Researcher: The starting design is an antibody Fv against the small subunit of a Rhizobium aerobic-type carbon monoxide dehydrogenase (CoxS/CutS family).

Target: MTLSSKQLSLTINDKAVGPIDVPEAMMMQDFLYEYLNLTGSRMGCGQGICHACTVIVEKDDGALEEMRTCIVGAHWFAGRKVRTVEGHAKRDANGAIMELSPVQQAFIEHFSFQCGYCTPGFVTAASVLLDKLRREPVRRAELEQAITNTLGSHICRCTGYVRYFEAVRDLALQTPGLVKA

Fv: VH: DVQLQESGPSLVKPSQTLSLTCSVTGDTINIGMWSWIRKFPGNRLEYMGYVLGGGLTKYNPSLKSRISITRDTSKNQYYLDLNSVTTEDTATYYCANSGFEYWGQGTLVTVSA VL: DIVLTQSPATLSVTPGNSVSLSCRASQSVSDYLHWYQQKSHESPRLLIKYASTLESGIPSRFRGRGRGTRFRLSINSVETEDFGMYFCQQWKSFPVTFGGGTKLEIK

This is the structural model for those sequences.
């Protein structure tokens, strides 16, 4: 009995990838880790609850959506545009980070991390929130609830949710067009 | 910006192994997909194969197991070996990154006695 | 292997005029098709990805369209720097394959 594989082609971090023979049952997290050596998405609970394993997928209309790579198969992402945490920063000729995304920079400025376990999930969720706010700004009074709705399902055992919350709130207020009176 | 550069001999004798190096700057070969492509006289392009960030390779069946793609991640280089060459392997050889946005300048390899 | 057939093989045009190049796949490649320009003694330059998405830094006079088996590359108001070879490439099915090319030359 042979294991069933199918060819997978997709876009990851703005780069065309494929066609690659990938087992039909392989989860996206395992594909990113084992085939491409993209290790920024973390296995948290393995059940999709903690959201540590998320990536960003671009919808057909250009809007961003979180997807949990630990419970979604690699082949579901066929033909889609995916951004992993590695794809948020600009890098130099040797792969060293030259420039962080606004979300990553805000997390550093607020000391929002203590270990690498939960930070990739918060980067992903916050980036999706800022994209949503760019499209549909919220009133100032609604900002904190929008952040809680986005980040509240992400479990942090190292740093505490509060520092991530504060970093995202301050970034949203500093970014023109995301918050309205 | 990503830059790729091919290097190796420009003349190879029939039955020998053609060996080329792709040196990469601006990105790590430890992540993604890294390719070799060749262009024959007469403008026909042939995809030869790739090596992935995880180390897996895949080769065009047309090369009949004569091809090997390897890498040295500490030097950020990957390599092409093509065994048992004939004059039909005379071509310009290119390396390219995952999205095919960046290609090396190409190196002409002539196979002749 | 998926065969990509480009037509015409050669296209002569006076600068300022518009042209359209064709690429036909032997079976559906969805939108997994790229277009390249290659000038003499240069490496291929990616122009259009996913059949219709303009690569960063490429002039807007280039446009790609198509899906499945029939694809076109259009160049509005051809400029002197546009002369050279144009290739299509599919990446739906391994091995990756290329068309035979269209030479765009001055009339």
């Amino acid at each position: 009995m042979t294991l069933s594989s199918k060819q997978l082609s997709l876009t990851i971090n703005d780069k065309a990838v494929g066609p690659i023979d990938v087992p039909e049952a392989m989860m996206m997290q395992d594909f990113l880790y084992e085939y491409l050596n993209l290790t920024g998405s973390r296995m948290g609970c393995g059940q999709g609850i903690c959201h540590a394993c998320t990536v960003i997928v671009e919808k057909d209309d250009g809007a961003l959506e979180e997807m949990r790579t630990c419970i979604v198969g690699a082949h579901w992402f066929a033909g889609r545009k995916v951004r992993t945490v590695e794809g948020h920063a600009k890098r130099d000729a040797n792969g060293a980070i030259m420039e962080l995304s606004p979300v990553q920079q805000a997390f550093i400025e607020h000391f929002s991390f203590q270990c690498g376990y939960c930070t990739p999930g918060f980067v992903t969720a916050a980036s999706v929130l800022l994209d949503k706010l760019r499209r549909e700004p919220v009133r100032r009074a609604e900002l904190e609830q929008a952040i809680t709705n986005t980040l509240g399902s992400h479990i942090c055992r190292c740093t505490g949710y509060v520092r991530y919350f504060e970093a995202v709130r301050d970034l949203a207020l500093q970014t023109p067009g995301l918050v309205k009176a | 910006d990503v830059q790729l550069q091919e290097s190796g001999p420009s003349l190879v004798k029939p039955s020998q192994t053609l060996s080329l190096t792709c040196s990469v700057t601006g990105d790590t070969i430890n992540i993604g997909m890294w390719s070799w492509i060749r262009k024959f006289p007469g403008n026909r392009l042939e995809y030869m194969g790739y090596v992935l960030g995880g180390g897996l390779t895949k080769y065009n069946p047309s090369l009949k197991s004569r091809i090997s793609i390897t890498r040295d991640t500490s030097k950020n280089q990957y390599y092409l070996d093509l065994n048992s060459v004939t004059t039909e392997d005379t071509a310009t050889y290119y390396c390219a990154n995952s999205g095919f946005e960046y290609w090396g300048q190409g190196t002409l390899v002539t196979v002749s006695a | 292997d998926i065969v990509l057939t480009q037509s015409p093989a050669t296209l002569s045009v006076t600068p300022g005029n518009s042209v359209s190049l064709s690429c036909r796949a032997s079976q559906s490649v969805s939108d997994y098709l790229h277009w390249y320009q290659q000038k003499s003694h240069e490496s291929p330059r990616l122009l259009i990805k996913y059949a219709s998405t303009l690569e960063s830094g490429i002039p807007s006079r280039f446009r790609g369209r198509g899906r499945g088996t029939r694809f076109r590359l259009s160049i509005n108001s051809v400029e002197t720097e546009d002369f050279g070879m144009y290739f299509c490439q599919q990446w739906k099915s391994f091995p990756v394959t290329f068309g035979g090319g269209t030479k765009l030359e001055i009339k």

How does it sit?

Modeller: The heavy-chain loops meet target helix residues Y35 and L36, the following loop, and A93, while heavy-chain K58 forms a salt bridge with target D21. The light-chain loops lie along target Q7 to T11 and reach P19 and G79. Numbering is sequential along each chain. All structures and effects here are computed, with no experimental confirmation.

Researcher: What do heavy-chain N30G and I31R do?

Modeller: They are expected to reduce affinity sharply. In the template, our best design so far, this CDR-H1 pair hydrogen-bonds to target N37 and packs against L38. The candidate has no reliable pose, but charged arginine may suit that leucine poorly.

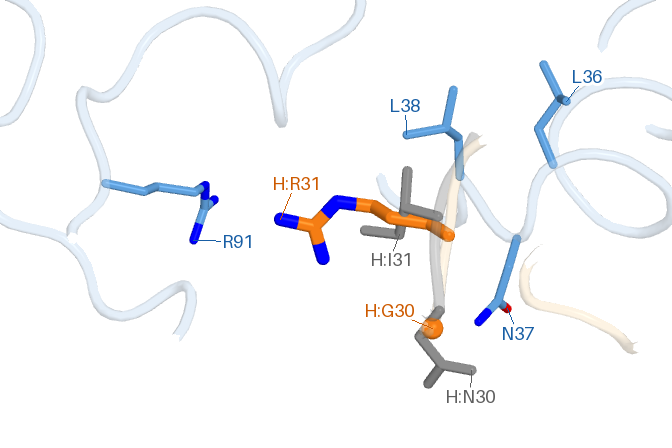
Heavy-chain N30G and I31R overlaid on the template's pose near target N37 and L38, with old side chains gray, new ones orange and target residues blue. Throughout, dashed lines are the polar contacts of just the one model drawn; the description keeps to bonds found in a majority of the models.

Researcher: And heavy-chain G26V and G99F with light-chain V96W?

Modeller: A large reduction in affinity is expected. Heavy-chain G26 bonds backbone to backbone with target A93, G99 in CDR-H3 grazes K15 and A16, and light-chain V96 brushes P19. All three grow, so crowding is plausible, though the new placement is uncertain.

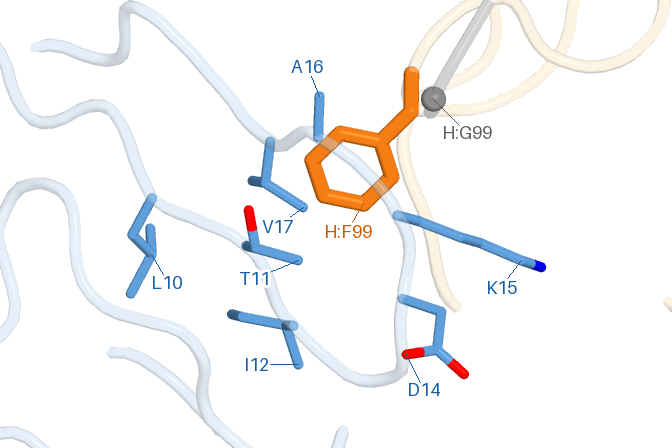
Heavy-chain G99F overlaid on the template's pose near target K15 and A16.

Researcher: What about heavy-chain G26S, I31V and E101Y?

Modeller: This candidate is expected to reduce affinity. Valine still packs on target L38, and tyrosine gains packing and a hydrogen bond with D14. However, serine loses the A93 bond, and heavy-chain Y50 loses its bond to target P19. The losses may outweigh the gains.

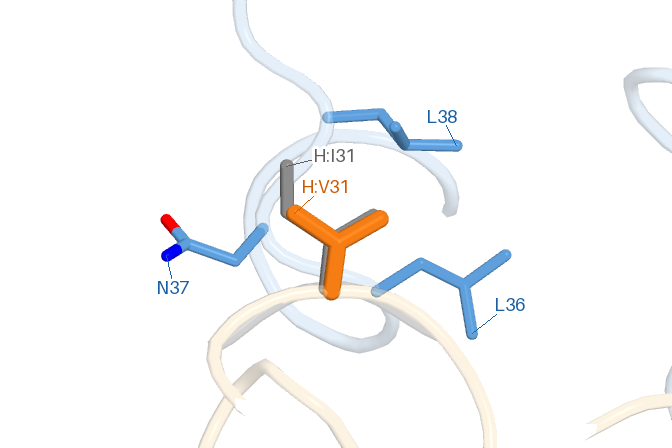
Heavy-chain I31V beside target L36, N37 and L38.

Researcher: Heavy-chain N30S, I31R and G54S?

Modeller: Affinity is expected to fall, and no dependable pose emerges. Besides the contacts with target N37 and L38, the edits touch CDR-H2, where G54 makes a backbone bond with target Y35. Arginine is again a suspect, but is never tested alone.

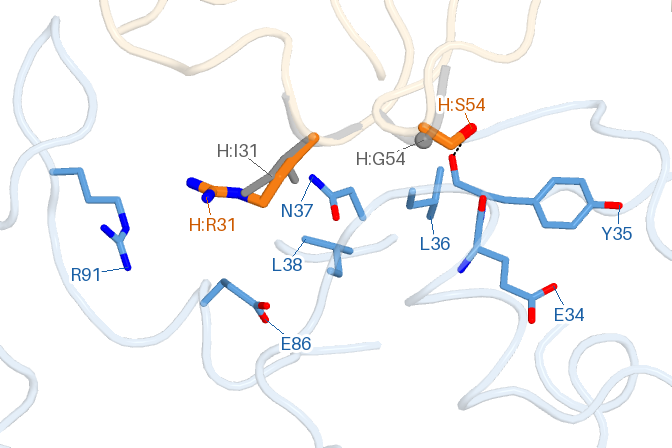
Heavy-chain G54S and I31R near target Y35, N37 and L38.

Researcher: How do heavy-chain L56M and light-chain W91F fare?

Modeller: They are expected to reduce affinity greatly. The leucine rests on target Y35, while the CDR-L3 tryptophan covers S9, L10 and A16. Both edits are chemically mild, and without a trustworthy pose the drop goes unexplained.

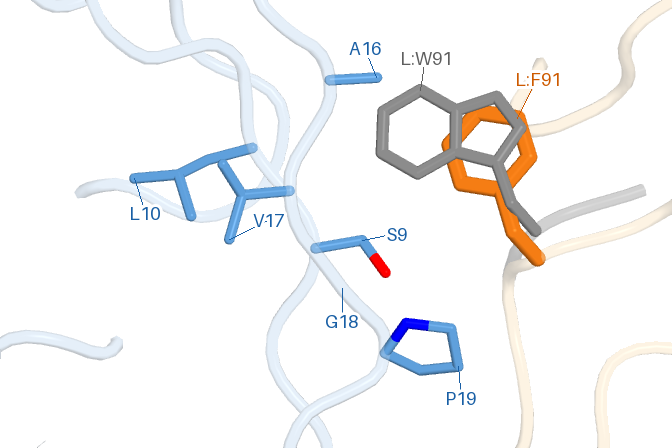
Light-chain W91F near target S9, L10 and A16.

Researcher: And heavy-chain G26E with light-chain Y50W?

Modeller: These are expected to enhance affinity, and the candidate becomes the template. Glutamate gives up the bond with target A93. In CDR-L2, tryptophan hydrogen-bonds to T11 as tyrosine does, but packs on L10 and G79 instead of T11. Its broader ring is the likelier contributor, though the edits come together.

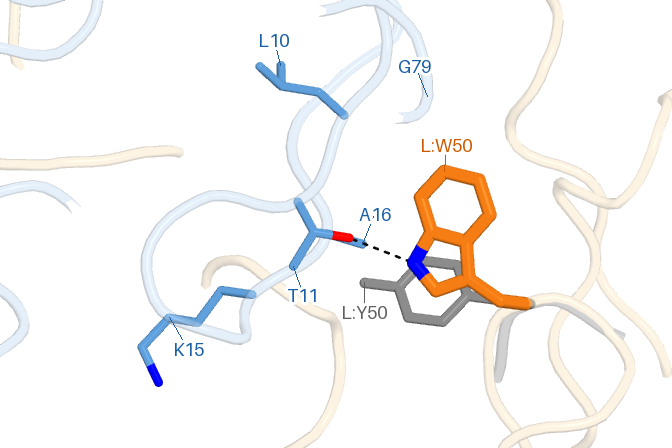
Light-chain Y50W beside target L10, T11 and G79.

Researcher: What follows from heavy-chain L52E and light-chain K92S?

Modeller: Expected affinity drops steeply, with no credible pose. The lysine only skims the target, whereas the CDR-H2 leucine packs against I20 and Y35. Putting a carboxylate on that hydrophobic patch is probably costly.

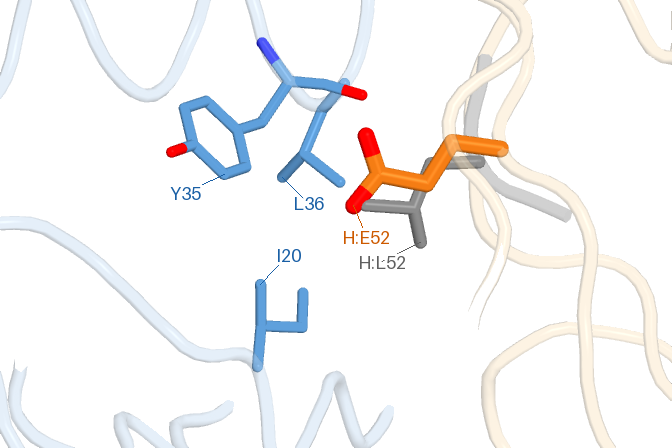
Heavy-chain L52E overlaid on the template's pose near target I20 and Y35.

Researcher: Heavy-chain T28I and G53I?

Modeller: The pair is expected to reduce affinity substantially. In the template, the threonine packs on target A93 and the glycine lies near Y35, L36 and N37. A branched side chain may not fit in the glycine's place, but the pose is too uncertain to say.

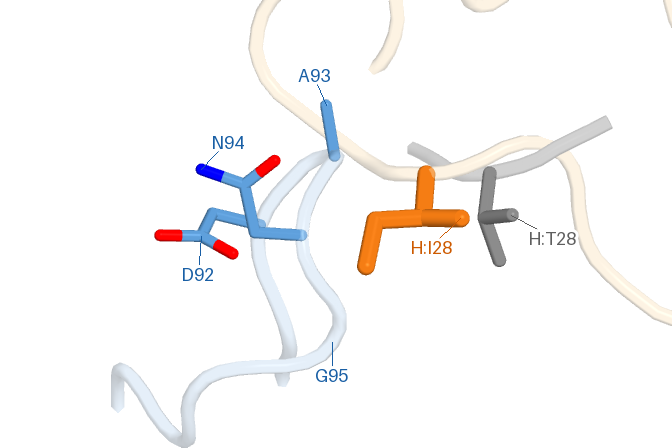
Heavy-chain T28I overlaid on the template's pose near target D92 and A93.

Researcher: What about heavy-chain N30S and G32F?

Modeller: An enhancement in affinity is expected, so both are carried forward. Serine keeps the backbone bond to target N37 but drops asparagine's additional bond. Phenylalanine preserves glycine's backbone bond with L36 and adds packing on I12, N13, K15, V17 and L38, apparently filling a largely nonpolar space. Elsewhere, light-chain S93 gains a bond to target Q7, while heavy-chain E101 loses a salt bridge with K15.

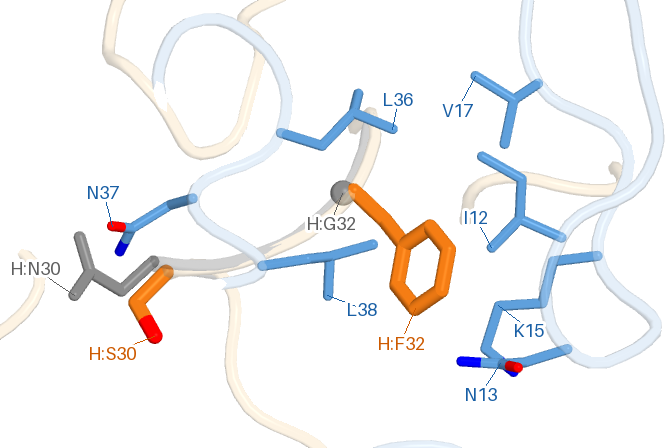
Heavy-chain G32F and N30S among target I12, V17, L36, N37 and L38.

Researcher: And heavy-chain E26G and S98G with light-chain W91N?

Modeller: Together they are expected to enhance affinity, giving a new template. Heavy-chain G26 restores the bond with target A93, while G98 loses serine's bond to A16. Light-chain N91 sheds tryptophan's packing but keeps the backbone bond to S9. Heavy-chain M33 now packs on target V17 and I20, so the smaller side chains may let the Fv settle differently. No single edit can be credited.

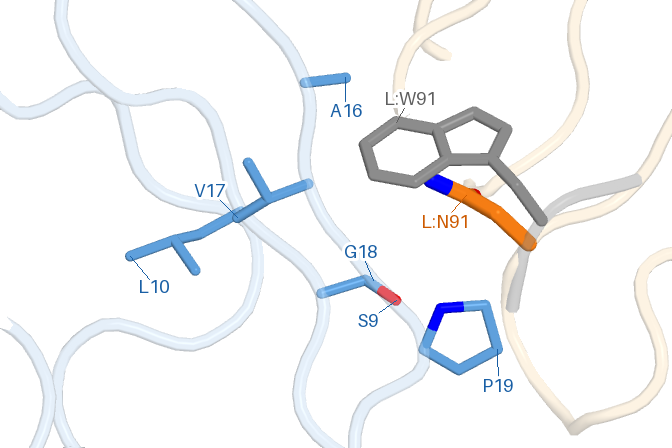
Light-chain W91N near target S9, L10, A16 and V17.

Researcher: How about heavy-chain I31F and E101M?

Modeller: They are expected to reduce affinity by a wide margin. Phenylalanine packs on target N37 and L38 just as isoleucine does. Methionine loses glutamate's packing on K15 and hydrogen bond to A16, which a nonpolar side chain is ill suited to replace. Heavy-chain T28 takes over from G26 at target A93, and M33 leaves I20, suggesting a wider shift.

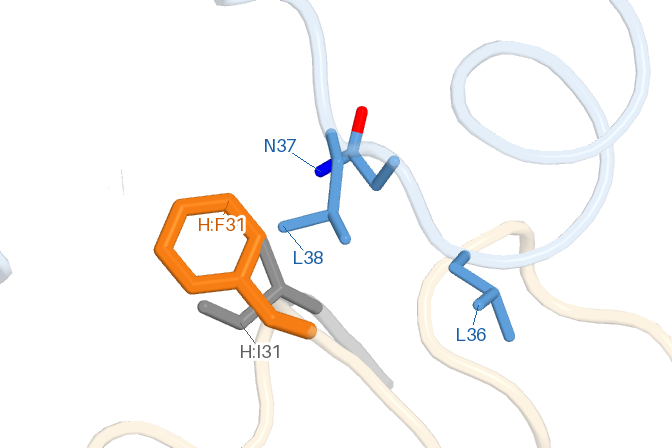
Heavy-chain I31F beside target N37 and L38.

Researcher: Heavy-chain F32Q and N97Q?

Modeller: Affinity is expected to be much lower, and the placement is unreliable. The CDR-H3 asparagine only brushes target K15, so the likelier cost is a polar amide replacing the ring against I12 and L38.

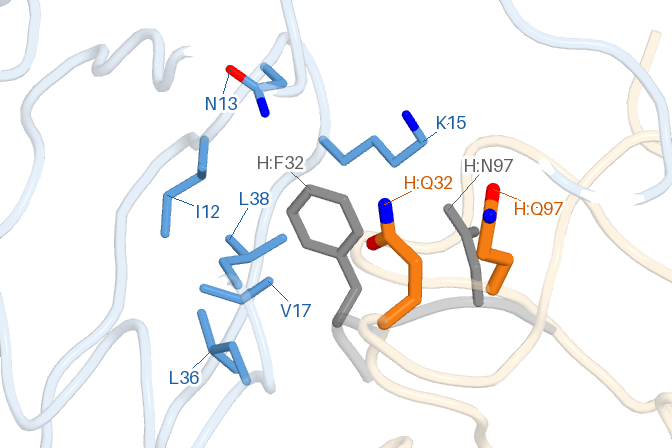
Heavy-chain F32Q and N97Q overlaid on the template's pose near target I12, K15 and L38.

Researcher: What of heavy-chain F32L with light-chain F94Y?

Modeller: Affinity is expected to stay about the same, and the template stands. Leucine keeps most of the packing, trading target N13 for V17, so an aromatic ring seems optional. Tyrosine retains the backbone bond to Q7 and the packing on P19.

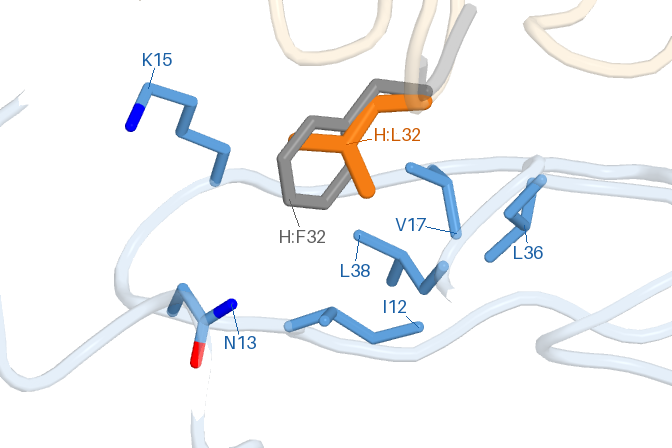
Heavy-chain F32L among target I12, K15, V17 and L38.

Researcher: And heavy-chain G26N with F32Y?

Modeller: Little change in affinity is expected, so neither is kept. Asparagine loses the bond with target A93, which again looks dispensable. Tyrosine gives up packing on I12, but stays against K15 and L38 and hydrogen-bonds to N13, perhaps in compensation.

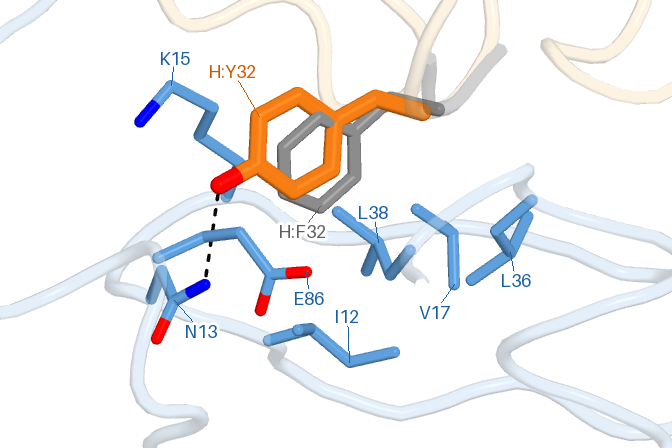
Heavy-chain F32Y near target N13, K15 and L38.

Researcher: What do heavy-chain D27H and light-chain Y32R do?

Modeller: They are expected to reduce affinity severely, with no convincing pose. The aspartate forms a salt bridge with target K15, which histidine cannot match. The CDR-L1 tyrosine lies on S9 and G79 and bonds to the G79 backbone, a fit that flexible arginine may not reproduce. Either loss could matter.

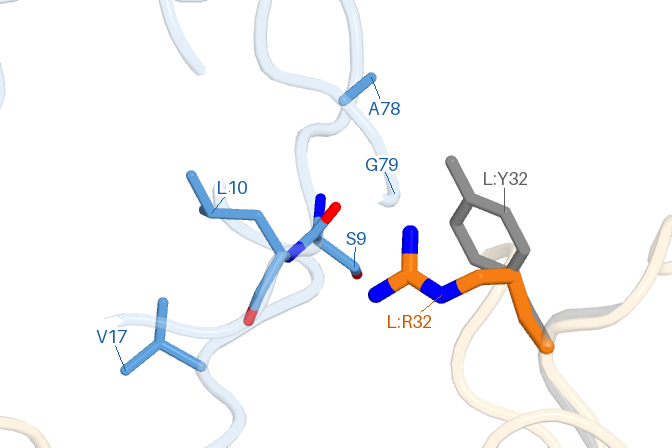
Light-chain Y32R overlaid on the template's pose near target S9 and G79.

Researcher: Which design is best overall?

Modeller: The one with heavy-chain N30S, G32F and S98G and light-chain Y50W and W91N. Its predicted affinity is far above the start's, and its modelled interface is moderately confident.

Sequence: VH: DVQLQESGPSLVKPSQTLSLTCSVTGDTISIFMWSWIRKFPGNRLEYMGYVLGGGLTKYNPSLKSRISITRDTSKNQYYLDLNSVTTEDTATYYCANGGFEYWGQGTLVTVSA VL: DIVLTQSPATLSVTPGNSVSLSCRASQSVSDYLHWYQQKSHESPRLLIKWASTLESGIPSRFRGRGRGTRFRLSINSVETEDFGMYFCQQNKSFPVTFGGGTKLEIK

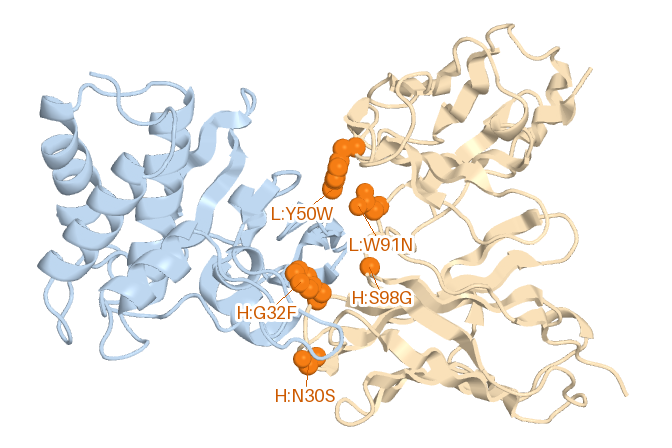
The final complex, with the target pale blue, the binder pale orange and side chains that differ from the start as orange spheres.

Researcher: What does this target want from a binder?

Modeller: The predictions favor a sizeable hydrophobic or aromatic side chain at heavy-chain 32, near target I12 and L38, whether phenylalanine, leucine or tyrosine. Heavy-chain I31, M33, L52 and L56 supply nonpolar packing from target V17 and I20 across to Y35 and L38, and backbone bonds secure Y35, L36 and N37. They also favor keeping heavy-chain D27 and E101 beside target K15, and K58 opposite D21.

On the light-chain side, they favor aromatics at 32 and 50 over target S9 to T11 and G79, and at 94 against P19. Position 91 can be as small as asparagine and still bond to S9.

They argue against charge at heavy-chain 31 or 52, glutamine at heavy-chain 32, bulk at heavy-chain G53 or G99, and losing the acids near target K15. Each of these preferences is inferred from candidates carrying several edits at once.